The target was a DUF4194 domain-containing protein from Nitrosomonadales: MDLPEKLDYIFQLLSRGKHISIDEGEAWQLLNKSTAEYQEVFRALGFELVSDSRGYFYFHGSNRGLSDGTEKLALFVYVLVDWLADNGDNIIESLLTKEFEASALPHLTNDRYKGYMSQVSISDQKELNSVIKSMNNLGFAKIIEPEPIKFRFLSPVWRMLETCLNNNLDTNAQSVSEGGNDAISGS

The starting design was a 65-residue minibinder: QSEEEREREREEFLKARTSLMIIFLIFLSGGDIDEKEYKYFQKKLKRMFKKIYKDYLKELEEKKQ

The two are predicted to dock like this:
Amino acid sequence: MDLPEKLDYIFQLLSRGKHISIDEGEAWQLLNKSTAEYQEVFRALGFELVSDSRGYFYFHGSNRGLSDGTEKLALFVYVLVDWLADNGDNIIESLLTKEFEASALPHLTNDRYKGYMSQVSISDQKELNSVIKSMNNLGFAKIIEPEPIKFRFLSPVWRMLETCLNNNLDTNAQSVSEGGNDAISGS
Amino acid sequence: QSEEEREREREEFLKARTSLMIIFLIFLSGGDIDEKEYKYFQKKLKRMFKKIYKDYLKELEEKKQ
């Protein structure tokens, strides 16, 4: 029986929750070329390899368990997106093209953003940097410079955000027309 | 601004933020959140964004001087 190339290495990345995009180079190329073979082997081990139509691979449910780290990542991205929008920037284009310096991020600069960060126990630069390092480990960002941290987002994040923004606009329009506000307007 | 218009703005703010965060949480969990986890996050995020909306309104009032 011929096993797919670099099976152990690829399994280690995926089992730790990493999303493998084209930026992972050889790992992505191997998965892309032989997707069915990897899926069969991983399925035999009880893992479902998802080939996302947006161009990346991950194990289904790999980060399940609702860790505080997941909430930190989500709110981190939310603040960044809110800030880019307030500056009049195109959000997706910025995430696709910009390199961000961790020390220049807005997350700790004003009371509103500090309030968001405090909800997930982020109060200083060290804790903020830890979120960026987590994104690097998960394949959501790539650290370009380690000190001071400079990073860029990878396609899983900006393609997912693109989908969410497009679908959220359609969902909001439908929800408004239905008059539904049950979960949100608990006001 | 009418009271009805302000309520609409509040509702849209809460819906947009909660929906976006839930979608991110589903994505970050590897696409696998069961119904109990979904309802837990929905309730938690709604409470968090209500507080954030209050702080947002306070910030707008302070900018008016």

The site on the target was largely helical, including the stretch from T70 to D86, the region around Y116 and the run from P156 to C164. Strand residues such as Y56 and a loop from H60 to G65 also contributed. Every structure and outcome described here was a computational prediction, and none came from a laboratory measurement. Each step mutated the baseline, meaning the best design so far, and was compared with it.

Step 1 made S19L in the binder's first helix. The starting design had no reliably predicted position on the target, so the serine had no known partners. The variant's predicted affinity sank below the baseline's. Leucine added nonpolar surface, but the placement stayed uncertain and offered no explanation.

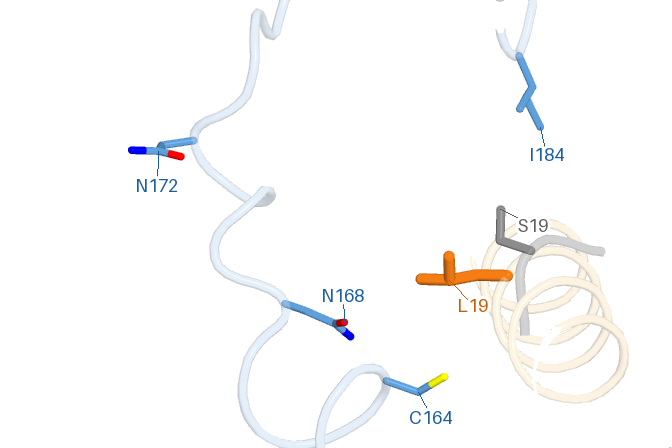
Binder mutation S19L is shown near target C164, N168, N172 and I184, with the old side chain gray, the new one orange and target residues blue. Dashes in these pictures mark polar contacts in a single prediction; the text goes by what most predictions agree on, which may be fewer bonds.

Step 2 combined L28V and S29K in the first helix with F41L in the second, again with no dependable contacts to start from. The prediction was that this variant bound less tightly. It too lacked a convincing placement, and the three effects could not be separated.

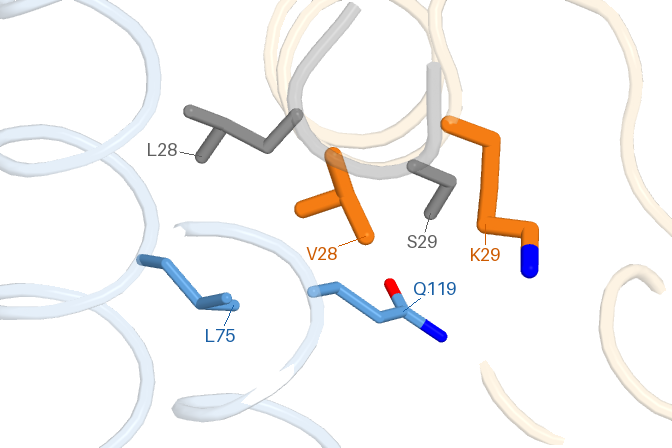
L28V and S29K are shown near target L75 and Q119, with the old binder overlaid on the new pose.

Step 3 tried A16H and L28Y in the first helix and D32E in the connecting loop, none with established partners. Binding was predicted to weaken. All three side chains grew, but the docking was too uncertain to show whether size mattered.

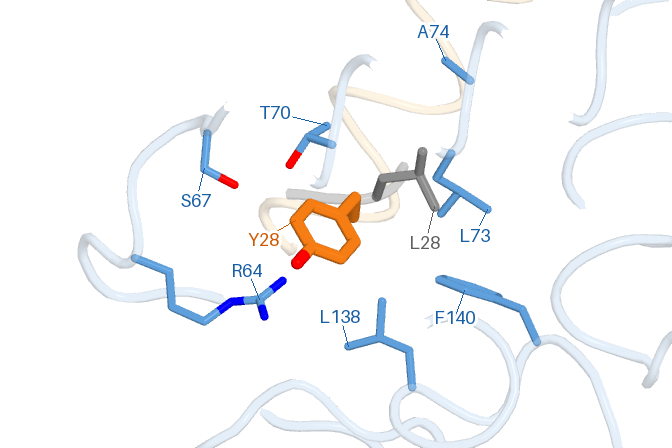
L28Y is shown with target R64, T70, L73, A74 and F140.

Step 4 replaced three positive residues whose contacts were unknown, through R10N and K15L in the first helix and K46L in the second. This left a weaker predicted binder, still without a settled position.

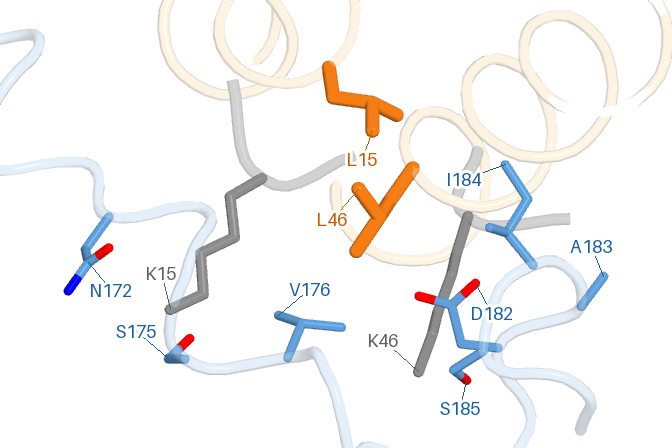
K15L and K46L are shown near target N172, V176, D182 and I184.

Step 5 made F27Y, adding a hydroxyl to a first-helix ring with no assignable partners. According to the prediction, the binder became worse at holding the target. No trustworthy contacts emerged to say why.

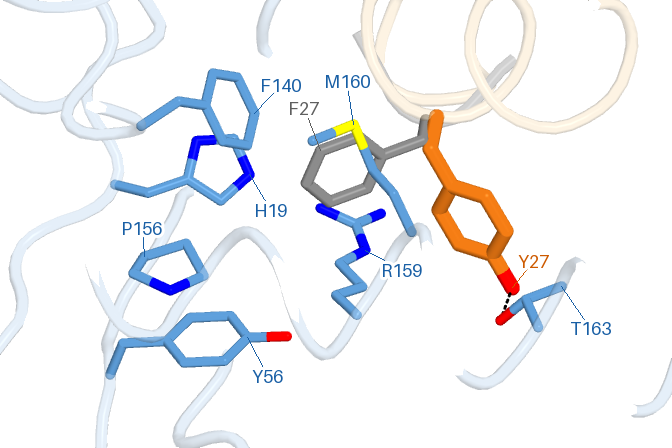
F27Y is shown with target H19, Y56, F140, P156 and M160.

Step 6 made S29Q, D32E and E37D in and around the loop, where contacts were likewise undefined. With these installed, the design was expected to be an inferior binder. Its placement remained unresolved, and the starting design was still the baseline.

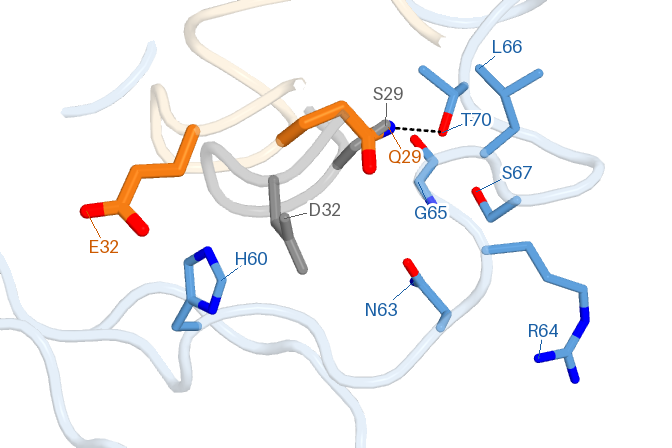
S29Q and D32E are shown beside target H60, N63, R64 and T70.

Step 7 made I23Q, exchanging a nonpolar first-helix residue of unknown contacts for a polar amide. Predicted affinity rose far above the baseline's, and the mutation was carried forward. The binder now had a credible position, with Q23 resting against target C164 and hydrogen bonding to target N167. Glutamine may have suited this spot because its methylenes could pack while its tip met polar neighbors or water, which isoleucine could not do.

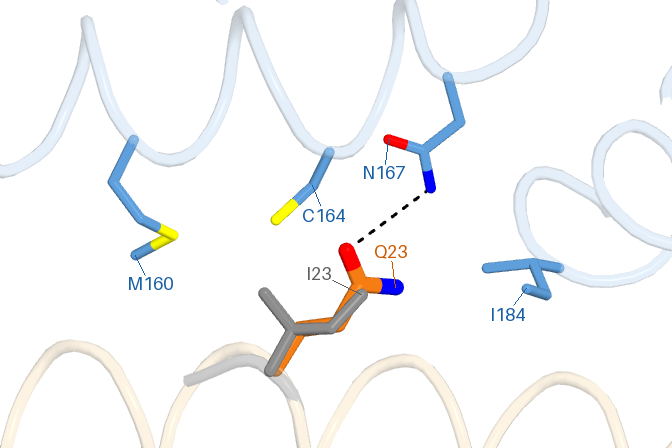
I23Q is shown with target M160, C164, N167 and I184.

Step 8 made K44F in the second helix, where the lysine had formed a salt bridge with target E71. This variant was predicted to bind less tightly and was dropped. The phenylalanine lay against target E71 and V120, but could not pair with a charge. The binder shifted and picked up a few contacts elsewhere, while its R17 and L20 left target Y78 and its M21 left target L75. The lysine had probably helped hold both helices in register.

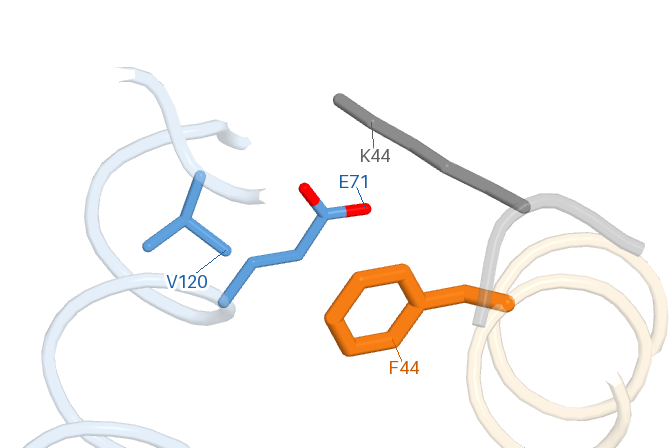
K44F is shown with target E71 and V120.

Step 9 combined S29Y, D34T and E37Q. Binder S29 had packed against target R64 and shared a backbone hydrogen bond with it. Binder D34 and E37 had both formed salt bridges with that arginine, and E37 had also touched target L66. Predicted binding weakened greatly. Y29 spread over target N63, R64, S67 and T70, hydrogen bonding to the S67 backbone, while the neutral T34 and Q37 only grazed R64. The binder moved, and its M48 and F49 lost target Y116. Either the added bulk or the lost charges could have been responsible.

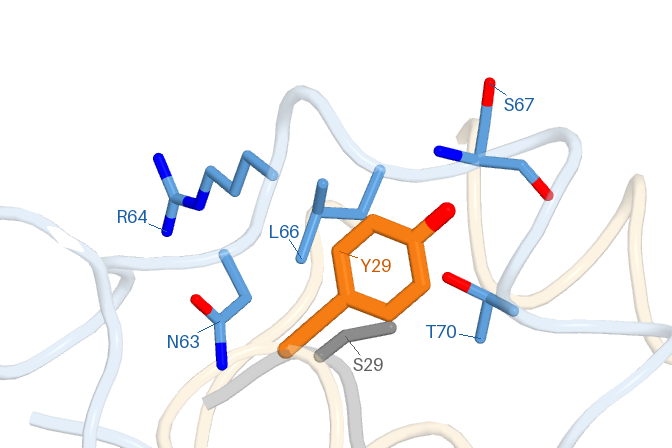
S29Y is shown with target N63, R64, L66, S67 and T70.

Step 10 made S29Y alone, replacing the same serine beside target R64. It left a far weaker predicted binder, so the tyrosine needed no help to cause a large loss. The ring met target N63 and T70, but the backbone bond to R64 disappeared. Binder M21, L25 and M48 also lost their packing on target L75, E71 and Y116, respectively. A large residue at the end of this helix probably kept the rest from seating closely.

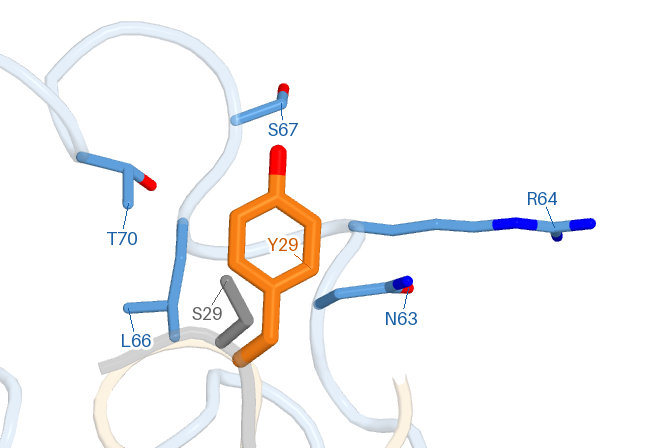
S29Y on its own is shown with target N63, R64, L66, S67 and T70.

Step 11 made D32Y in the loop, where the aspartate had rested against target H60. The prediction made the binder much worse at holding the target. Tyrosine kept H60 and reached R64, but binder F24 lost target Y78 and M160, and binder S29 no longer packed on R64. As in the previous step, a local gain seemed to come at the cost of packing along the first helix.

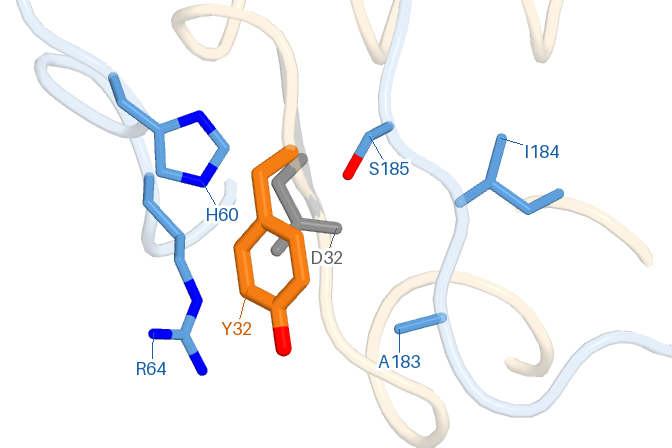
D32Y is shown with target H60, R64, A183, I184 and S185.

Step 12 made I52Y in the second helix, where isoleucine had touched target R112 and Y116. With the tyrosine installed, the design was expected to be a far superior binder, and it became the baseline. The ring lay on target G115 and Y116, plausibly because glycine, having no side chain, left room for a flat aromatic group. Binder R17 also gained a salt bridge with target D82, although it came close to the like-charged target R112. The gain came despite the loss of backbone bonds from binder S29 and G30 to the target loop.

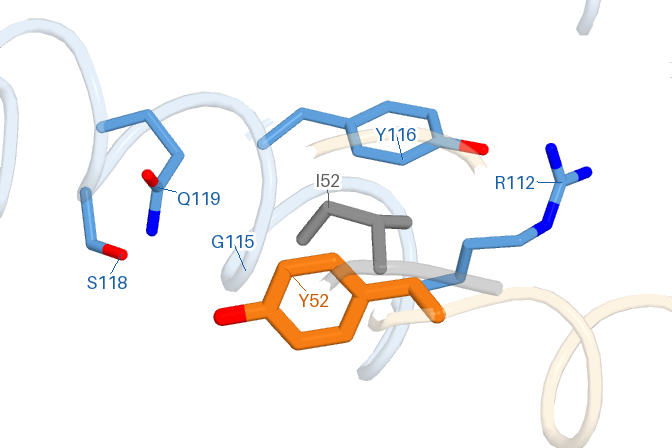
I52Y is shown with target R112, G115, Y116, S118 and Q119.

Step 13 made I26W in the first helix, where isoleucine had only brushed target I184. Predicted affinity stayed about level, and the baseline was retained. Tryptophan found no lasting partner, suggesting that this position lay outside the working interface. The hydrogen bonds from binder Q23 to target N167 and from binder E37 to the target L66 backbone vanished, so neither appeared essential.

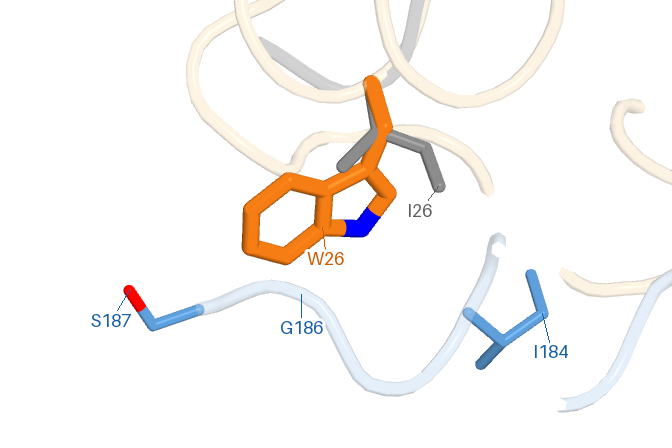
I26W is shown near target I184, G186 and S187.

Step 14 combined Q23E, E37Y and the reversal Y52I. Binder Q23 had contacted target C164 and N167, E37 had hydrogen bonded to the target L66 backbone, and Y52 had covered target G115 and Y116. The variant was predicted to bind far less tightly. E23 scarcely reached target M160 and C164, Y37 lay on target G65 and L66, and I52 kept only Y116. The binder shifted, and its R17 lost the bridge to target D82. Undoing step 12 probably contributed, though the three mutations were not separated here.

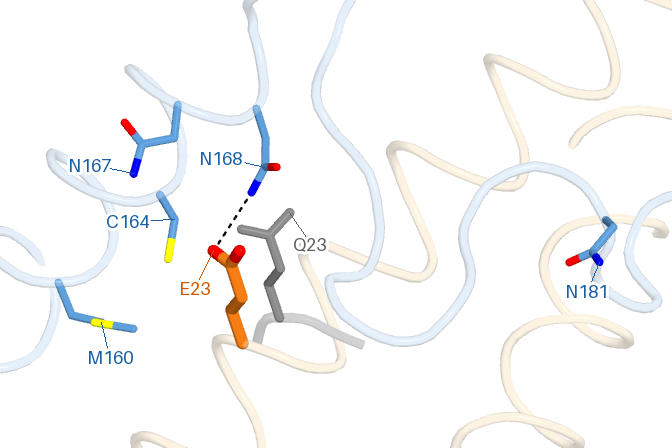
Q23E is shown with target M160, C164, N167, N168 and N181.

Step 15 made M21L, L28V and L45F. In the first helix, M21 had packed on target A74, L75 and Y78, and L28 on target L73, A74 and F140. In the second, L45 had no stable target contact. Predicted binding improved, and all three were kept. L21 retained the methionine's partners, V28 met target T70, L73 and F140 and made a backbone hydrogen bond to N63, and F45 reached target E71. As the binder shifted, its F27 gained target H19 and V157, and its G30 regained a backbone bond with target G61. The shorter valine may have allowed closer seating, but no mutation could be credited alone, and L28V had also been part of the weaker variant in step 2.

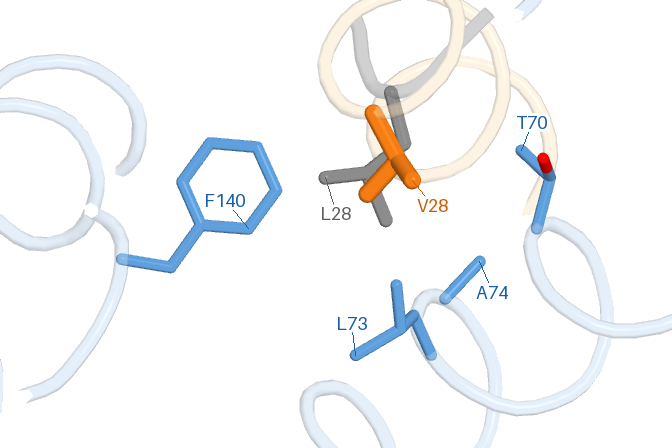
L28V is shown with target T70, L73, A74 and F140.

The best design overall carried M21L, I23Q, L28V, L45F and I52Y. It had a confidently modelled interface and was predicted to bind far better than the start: QSEEEREREREEFLKARTSLLIQFLIFVSGGDIDEKEYKYFQKKFKRMFKKYYKDYLKELEEKKQ

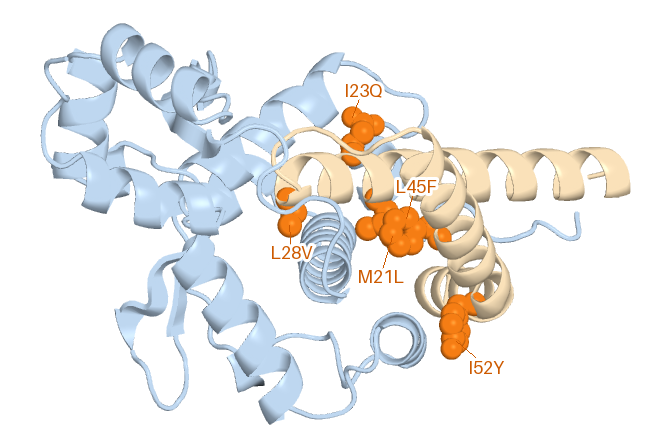
The whole final complex is shown with the target pale blue, the binder pale orange and the side chains that differ from the start as orange spheres.

The predictions favored a nonpolar face on the binder's first helix. L20, L21, L25 and V28 covered the target surface from T70 to Y78, F24 bridged target Y78 and M160, and F27 lay against target F140, P156 and V157. Beside this face, position 23 did best with the neutral, polar glutamine. On the second helix, M48 and F49 packed on target Y116, and tyrosine was preferred at 52, where it covered target G115 and finally hydrogen bonded to its backbone and to Q119.

Complementary charges ringed this core in the model. Binder R17, K44 and K63 paired with target D82, E71 and D86, binder D34 and E37 with target R64, and binder E59 with target R112. The predictions favored keeping the small S29 and D32 against the target loop, and argued against tyrosine at either position or phenylalanine in place of K44. Extra bulk at 26 brought no predicted benefit, and new local contacts tended not to pay when the helices lost their packing on target L75, Y78 or Y116.